An arginine on a loop of the CBS domain-containing protein from Thermodesulfobacteriales places a positive charge just ahead of a β-strand. That strand, a helix and a patch where a histidine accompanies several hydrophobic side chains make up the site for a 71-residue minibinder.

Target sequence: MKDLTQIKVNEVMSRTLITVDIDTTFEEIIKTFNESKVHALIVIGPGGEFMGVLSHSDVIKGLKEYGPKIFDLVAEDLMYPKPYSIDPNANLKEAAAIMIKNKVHRLLVISSHSGKYIPVGVLSATDIIRVIAGS

Starting binder: MIEISEELAKSLVKDFLNGEDVTDIELDGFLYRVEVDEDEEGNYFKITAYPIKSKAKYKIQYYLFAEELNR

Folding the sequences together gives this model.
């Protein structure tokens, strides 16, 4: 069994970030998921600032909560604005613990660089499972 | 799945540093842009890919730190 304490988040995380603006409509969000095949989108504000994360799970939650009214909503309405995060130099055991404790399947990977917080990747529970499975 | 590989990211940044205009490069249906941000700890580079043939309003972003260029 792989020792998750010896594997860093930055070795496993997805570095490709698909971003949408806060006013991106639900229809465009679905189209983006279809085209990109990613499981989560990074939501950005007018100045390029990070605003939140929008996953397949957030879409499902939105459908349950809003029903047909979801077609009147935008990324800002549907996103999770305070995603759980982790440092790229943290280990996978720490990442898994955060996911389990907070009942989330994804963490935003944030690098602190001279007082700035840079979103450098996304780590999913599936990424950790792949490591355990030997992929 | 849409992806910017580390190899491609490094290549784009190296071309940018050599004075080439990356914004004119069309590759696999995307237009690429490299931006630099300089701080007290050194440089990091933001690579943005814009889909050319999609009407969806998304971008692809990749952050590369200067210490990663030769790793």
């Amino acid at each position: 069994m792989k020792d998750l304490t010896q594997i860093k988040v930055n070795e496993v995380m997805s570095r490709t970030l698909i971003t949408v603006d806060i006013d991106t409509t639900f229809e465009e969000i679905i189209k983006t998921f279809n085209e990109s095949k990613v499981h989560a989108l990074i939501v950005i504000g007018p100045g390029g600032e990070f605003m939140g994360v929008l996953s397949h799970s957030d879409v499902i939650k939105g459908l349950k909560e809003y029903g047909p009214k979801i077609f009147d909503l935008v990324a800002e309405d549907l996103m999770y604005p305070k995603p759980y995060s982790i440092d790229p130099n943290a280990n996978l055991k720490e990442a898994a613990a955060i996911m389990i404790k907070n009942k989330v399947h994804r963490l935003l990977v944030i690098s602190s660089h001279s007082g700035k917080y840079i979103p450098v990747g996304v780590l999913s529970a599936t990424d950790i499972i792949r490591v355990i499975a030997g992929s | 799945m849409i992806e910017i590989s580390e190899e491609l990211a490094k290549s784009l940044v190296k071309d940018f540093l050599n004075g080439e205009d990356v914004t004119d490069i069309e590759l696999d249906g995307f237009l690429y842009r490299v931006e630099v941000d300089e701080d007290e700890e050194g440089n990091y580079f933001k690579i943005t890919a814009y889909p050319i043939k999609s009407k969806a309003k998304y971008k692809i972003q990749y952050y590369l730190f200067a210490e990663e260029l030769n790793r």

In the starting design, the binder's fourth strand pairs with the target's strand, with backbone hydrogen bonds from binder K59 to target T19 and from binder Q61 to target L17. The arginine, target R15, meets binder Y62, E68 and R71. Binder Y58 lies against the target's helix, while binder Y44 and F65 cover target H113 and I118.

All structures and outcomes here come from computation, not from measurement. Each mutant is built on, and compared with, the best design so far, called the baseline.

## Mutant 1: N43I

With N43I applied, predicted binding to the target is reduced. Neither side chain at this binder loop position holds a contact with the target. Nearby, binder D39 gains packing against target H113, while binder E41 loses a hydrogen bond to the backbone of target S114. The β-branched isoleucine may suit the loop less well than asparagine does. The baseline keeps N43.

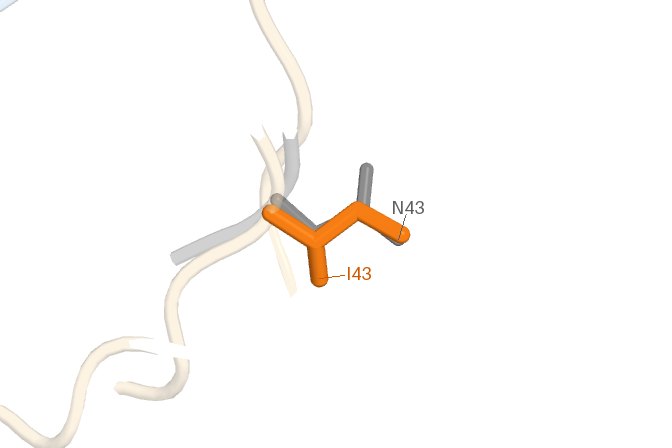
N43I, with the old side chain gray and the new one orange; target residues, blue in close-ups, are too distant to appear here. These views use one predicted model apiece and draw its polar contacts as dashes; the text follows the consensus of the predictions, so the two can differ.

## Mutant 2: E68K

If E68K is applied to the binder, binding is expected to go down. E68, on the binder's second helix, forms a salt bridge with target R15. Lysine puts a positive charge beside that arginine, and the switch from attraction to repulsion is the likely cost. Binder E41 also loses some contact with target H113 and S114. The glutamate stays.

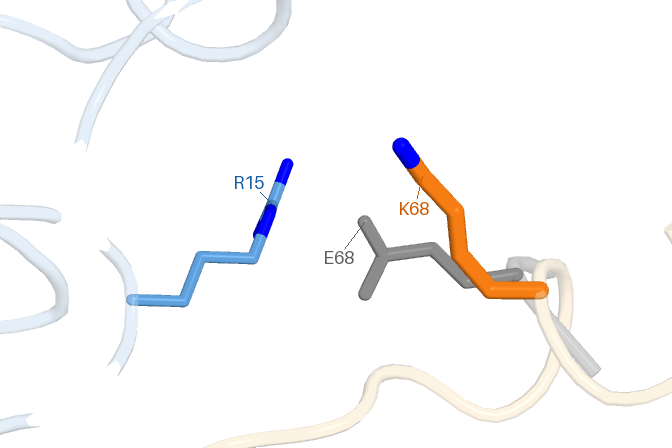
E68K beside target R15.

## Mutant 3: S54Q

S54Q is worth a look, because it impairs modelled binding. In a binder loop, serine donates a hydrogen bond to E35 on the target's helix. The longer glutamine merely rests against E35, suggesting that its amide is poorly placed to replace the hydroxyl. Binder E41 and Y44 also stop packing against target H113. S54 is retained.

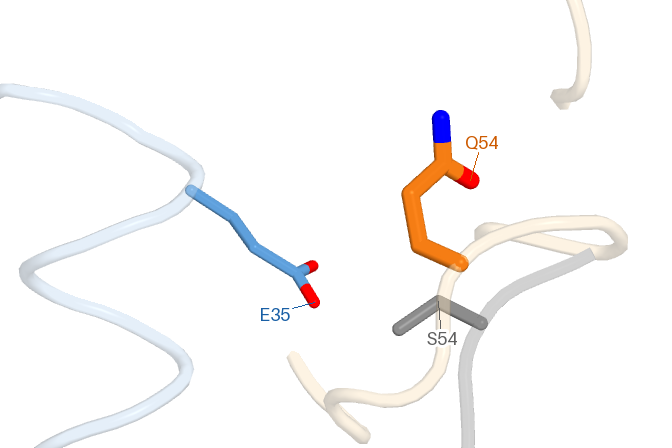
S54Q with target E35.

## Mutant 4: Q61I

The predicted consequence of Q61I is strengthened binding. Both residues, on the binder's fourth strand, pair through the backbone with target L17 and lie against target T19. Isoleucine favors an extended backbone and offers a nonpolar surface to threonine's methyl group, so it plausibly steadies the existing pairing. Binder K59 adds a hydrogen bond to target T19, and binder I2 now touches target I18. Q61I enters the baseline.

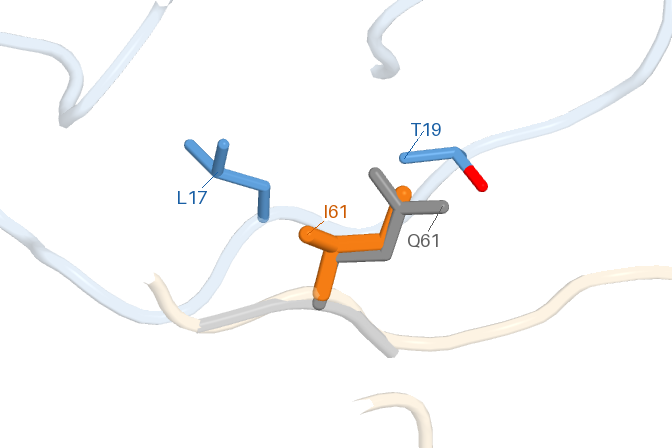
Q61I with target L17 and T19.

## Mutant 5: D21E

With D21E applied, computed binding is maintained. This binder loop residue has no lasting target contact in either form, and the added methylene preserves its charge. Binder E41 stops packing against target S114 at no evident cost. The baseline is unchanged.

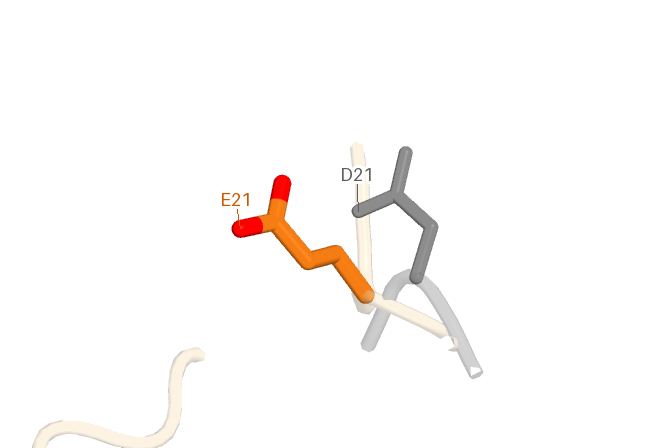
D21E in the binder, with no target residue near enough to show.

## Mutant 6: D37E

If D37E is applied, binding is predicted to stay flat. Aspartate on the binder's second strand forms a salt bridge with target K116, which glutamate only grazes. Hydrogen bonds appear from binder E41 to target H113 and from the backbone of binder K57 to target E28. Either these compensate or the bridge contributes little. D37 remains.

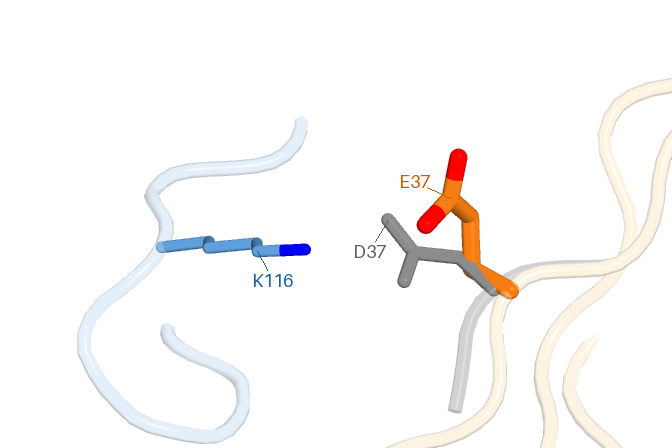
D37E near target K116.

## Mutant 7: Y58L

Y58L merits attention, because it impairs predicted binding. From a binder loop, tyrosine spans I18 on the target's strand and T32 on its helix; leucine keeps only T32. The binder's N-terminus also loses contacts with target S36, K37 and V38, and a new salt bridge from binder K59 to target D21 does not make up the difference. The aromatic ring's reach appears to matter, and Y58 stays.

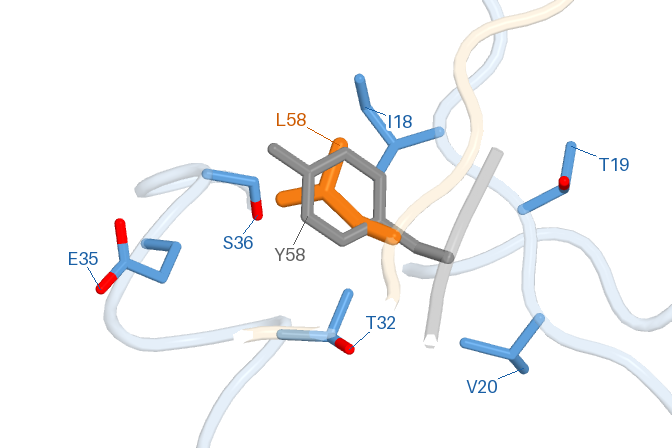
Y58L among target I18, T19, V20, T32, E35 and S36.

## Mutant 8: D37Y

The computed consequence of D37Y is preserved binding. Tyrosine gives up the salt bridge to target K116 and finds no steady partner, while binder E41 again gains a hydrogen bond to target H113. Two very different replacements now shed this bridge without penalty, so it seems dispensable. The substitution is not adopted.

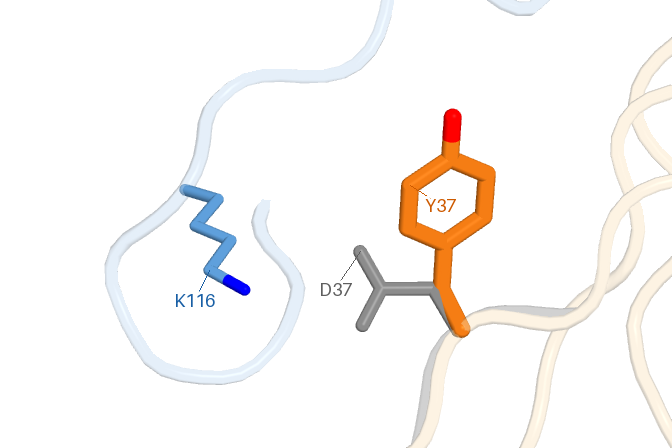
D37Y with target K116.

## Mutant 9: I2E

With I2E applied, binding is expected to be reduced. Near the binder's N-terminus, isoleucine nestles against target I18 and S36 and shares a backbone hydrogen bond with S36. Glutamate only skims this surface, and binder M1 lets go of target K37. A carboxylate is probably ill suited to a spot between the target's hydrophobic I18 and acidic E35. I2 is kept.

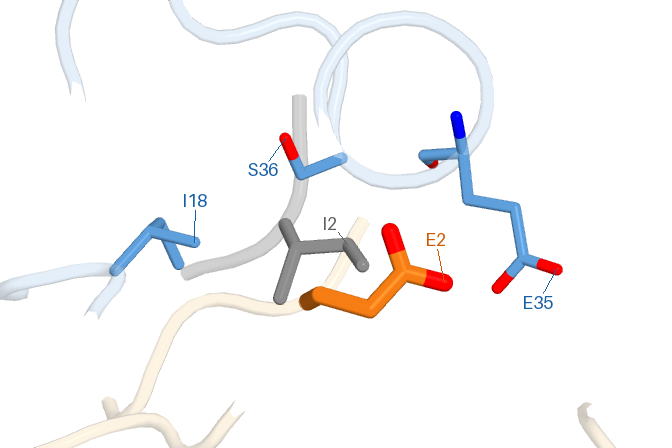
I2E with target I18, E35 and S36.

## Mutant 10: E40W+K57N+E68I

If E40W+K57N+E68I is applied, predicted binding goes down. In the binder's loops, W40 lies against target H113 and I118, where glutamate had only brushed target S114, and N57 gains a backbone hydrogen bond to target E28. However, binder I68 cannot form the salt bridge to target R15, and binder D39 loses contacts with target H113 and S114. The missing bridge is a plausible cause, given E68K, but the substitutions are not tested separately. None is retained.

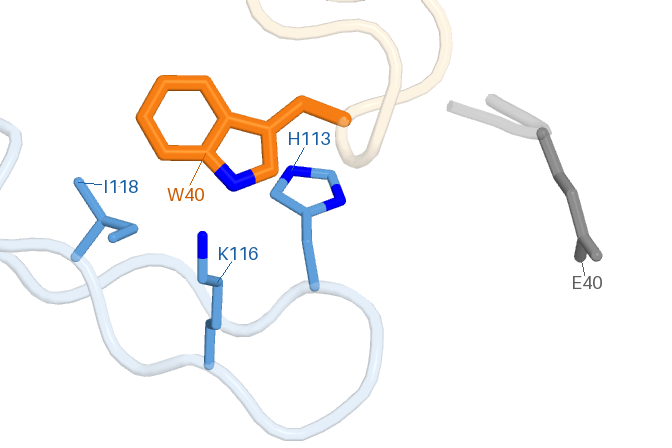
E40W with target H113, K116 and I118, the old binder superimposed on the new pose.

## Mutant 11: E41A+K59R+I60T

E41A+K59R+I60T is worth examining, because it severely impairs modelled binding. Alanine surrenders most of the contact that binder E41 makes with target H113 and S114. On the binder's fourth strand, R59 keeps the pairing with target T19 and adds a salt bridge to target D21. Binder T60 touches target T16 as well as I18, but brings a hydroxyl to a previously nonpolar contact. The binder's N-terminus also loses its hold on target S36, K37 and V38. The large drop cannot be assigned to any one substitution, and the baseline stands.

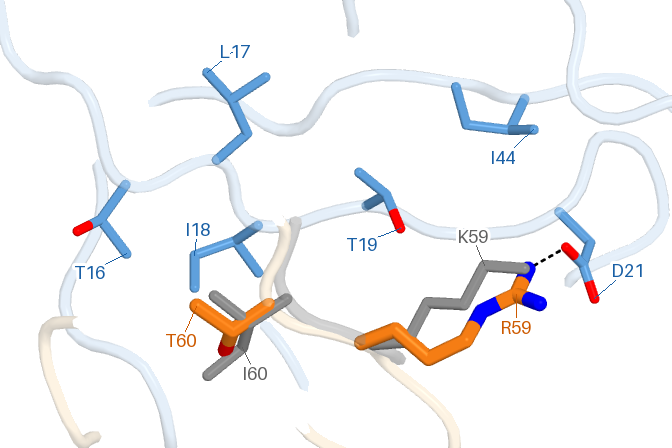
K59R and I60T with target T16, L17, I18, T19, D21 and I44.

## Mutant 12: E3N

The expected consequence of E3N is preserved binding. Glutamate in the binder's N-terminal loop scarcely reaches target T16, whereas asparagine hydrogen-bonds to it. The backbone of binder K57 also bonds to target E28. Such bonds may do little more than replace bonds to water. E3 remains.

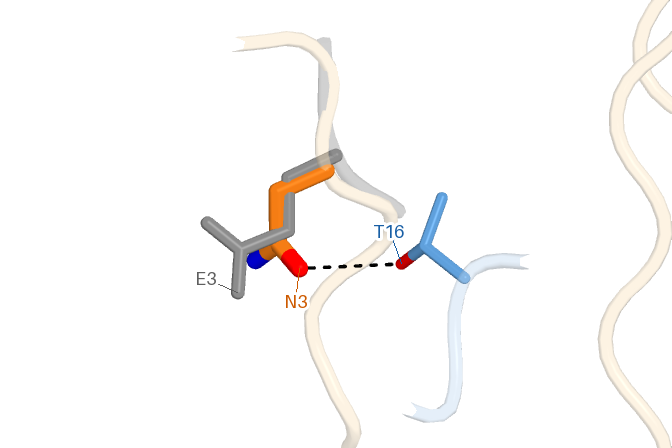
E3N beside target T16.

## Mutant 13: E6F+Y44L+F65W

With E6F+Y44L+F65W applied, predicted binding is enhanced. On the binder's fourth strand, F65 contacts target H113, I118 and V120; the larger tryptophan keeps V120 and trades the others for target M13 and P88. On the third strand, binder L44 retains target H113 but releases I118. Position 6, on the binder's first helix, has no steady target contact before or after.

Binder D37 also gains contacts with target H113 and S114, while binder I2 loses those with target I18 and S36. The fit of an indole against methionine, proline and valine is an attractive explanation, although no mutant isolates it. All three substitutions enter the baseline.

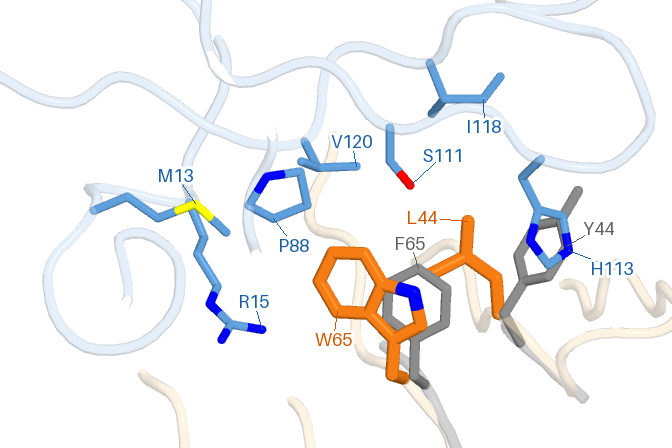
F65W and Y44L with target M13, R15, P88, S111, H113, I118 and V120.

## Mutant 14: I2Y

If I2Y is applied, computed binding stays flat. In this baseline, binder I2 only brushes target T16, and tyrosine does the same. The contrast with I2E may reflect tyrosine's lack of charge, or simply that the position now has little contact to lose. I2 stays.

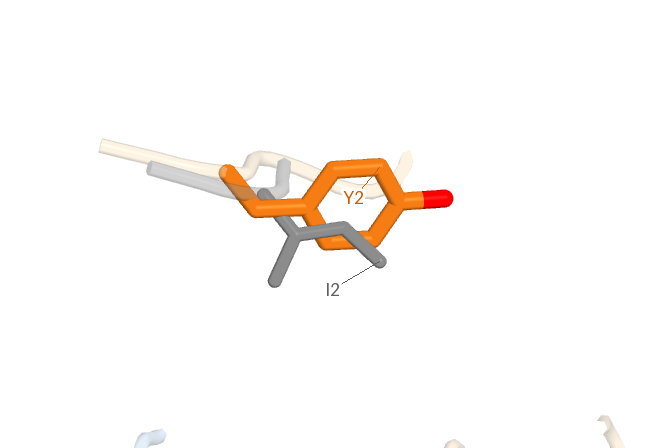
I2Y, with no target residue close enough to show.

## Mutant 15: L64Q

L64Q deserves a look, because it impairs predicted binding. Leucine on the binder's fourth strand makes only glancing contact with target R15, and glutamine makes no steady contact, a difference that hardly explains the result. The effect may be indirect: neighboring binder Y63 loses its backbone hydrogen bond to R15, and contacts elsewhere are both gained and lost. The baseline keeps L64.

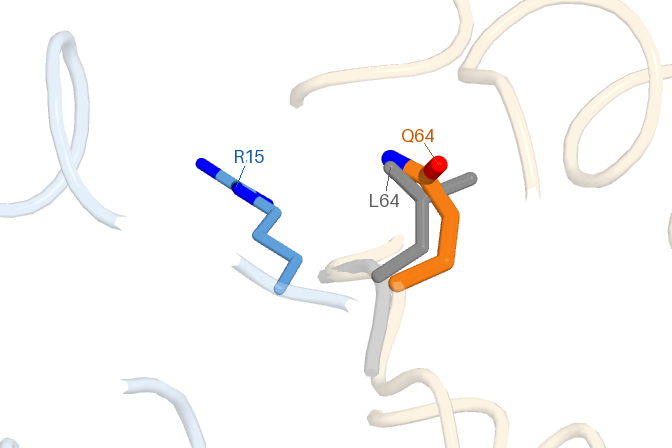
L64Q near target R15.

## Mutant 16: I4L+E41D+E68D

The modelled consequence of I4L+E41D+E68D is preserved binding. Binder L4 keeps the backbone hydrogen bond to target T16, and binder position 41 now has no stable target contact with either acid. Binder D68, though shorter than glutamate, still forms the salt bridge to target R15, suggesting that charge matters more than length here. The baseline is unchanged.

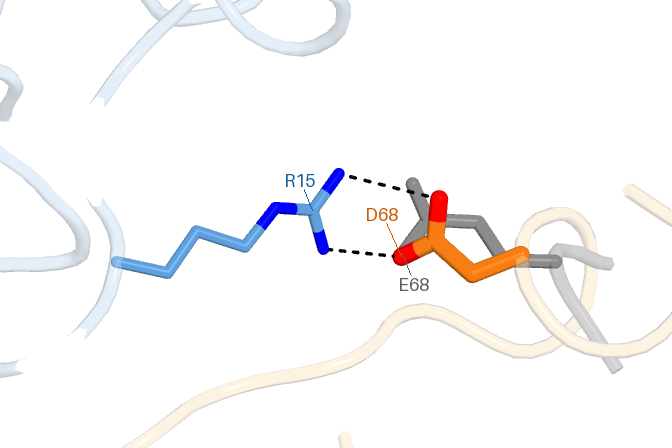
E68D with target R15.

## Mutant 17: D39E

With D39E applied, binding is predicted to be maintained. Aspartate in this binder loop hydrogen-bonds to target H113 and to the backbone of target S114. Glutamate keeps the packing against H113 but hydrogen-bonds only to S114, apparently an even exchange. D39 is retained.

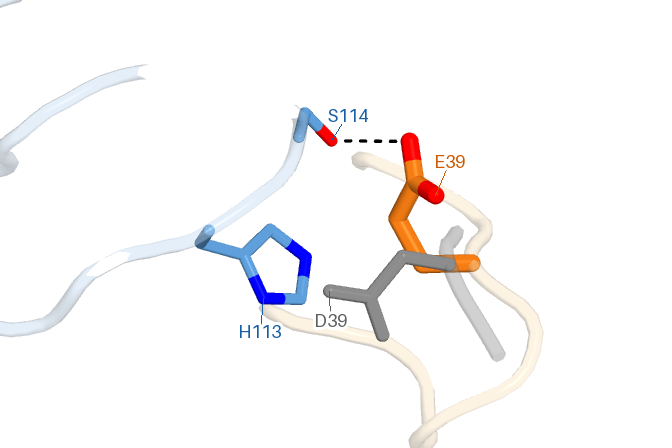
D39E with target H113 and S114.

## Mutant 18: K14R

If K14R is applied, binding is expected to go up. Neither lysine nor arginine at this position on the binder's first helix keeps a contact with the target. Elsewhere, binder I2 and Y58 settle against target S36, while binder D37 loses its contacts with target H113 and S114. These shifts do not clearly explain the gain. K14R enters the baseline.

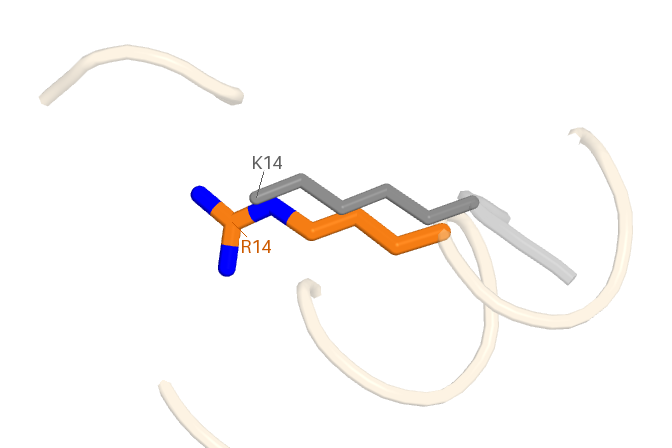
K14R, with no target residue within drawing range.

## The resulting design

The best design overall carries E6F+K14R+Y44L+Q61I+F65W. Its predicted binding is far better than that of the starting design, and its interface is modelled with confidence.

Final binder: MIEISFELAKSLVRDFLNGEDVTDIELDGFLYRVEVDEDEEGNLFKITAYPIKSKAKYKIIYYLWAEELNR

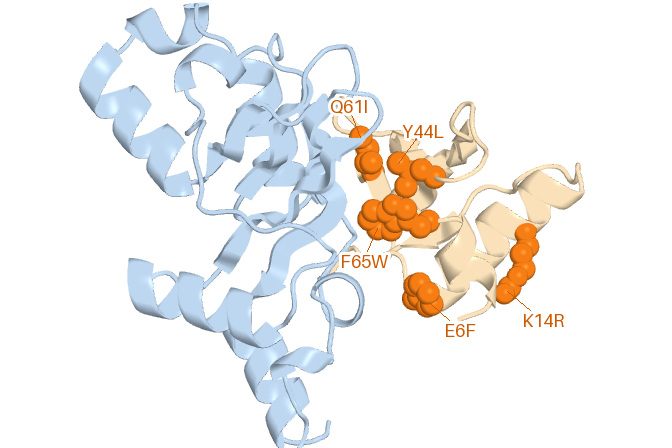
The whole final complex, with the target pale blue, the binder pale orange and the side chains that differ from the start as orange spheres.

## What the target asks of a binder

The predictions favor a binder strand that pairs with target L17 and T19 through positions 61 and 59, with isoleucine preferred to glutamine at 61. Hydrophobic side chains surround this pairing: binder I60 rests on target I18, binder Y58 bridges the target's strand and helix, and binder Y63 covers target I118, P119 and V120. Binder W65 reaches target M13, P88 and V120, although its benefit is seen only together with F6 and L44. Arginine is favored at binder position 14, for reasons that remain unclear.

Among polar contacts, the predictions favor an acid at binder position 68 facing target R15, and a serine at 54 facing target E35. The salt bridge to target K116 appears optional, and an added hydrogen bond or salt bridge is no guarantee of a gain. The changes to avoid in the binder, on the same computed evidence, are a positive charge at 68, an acid at 2, leucine in place of the ring at 58, glutamine at 54 or 64, and isoleucine at 43.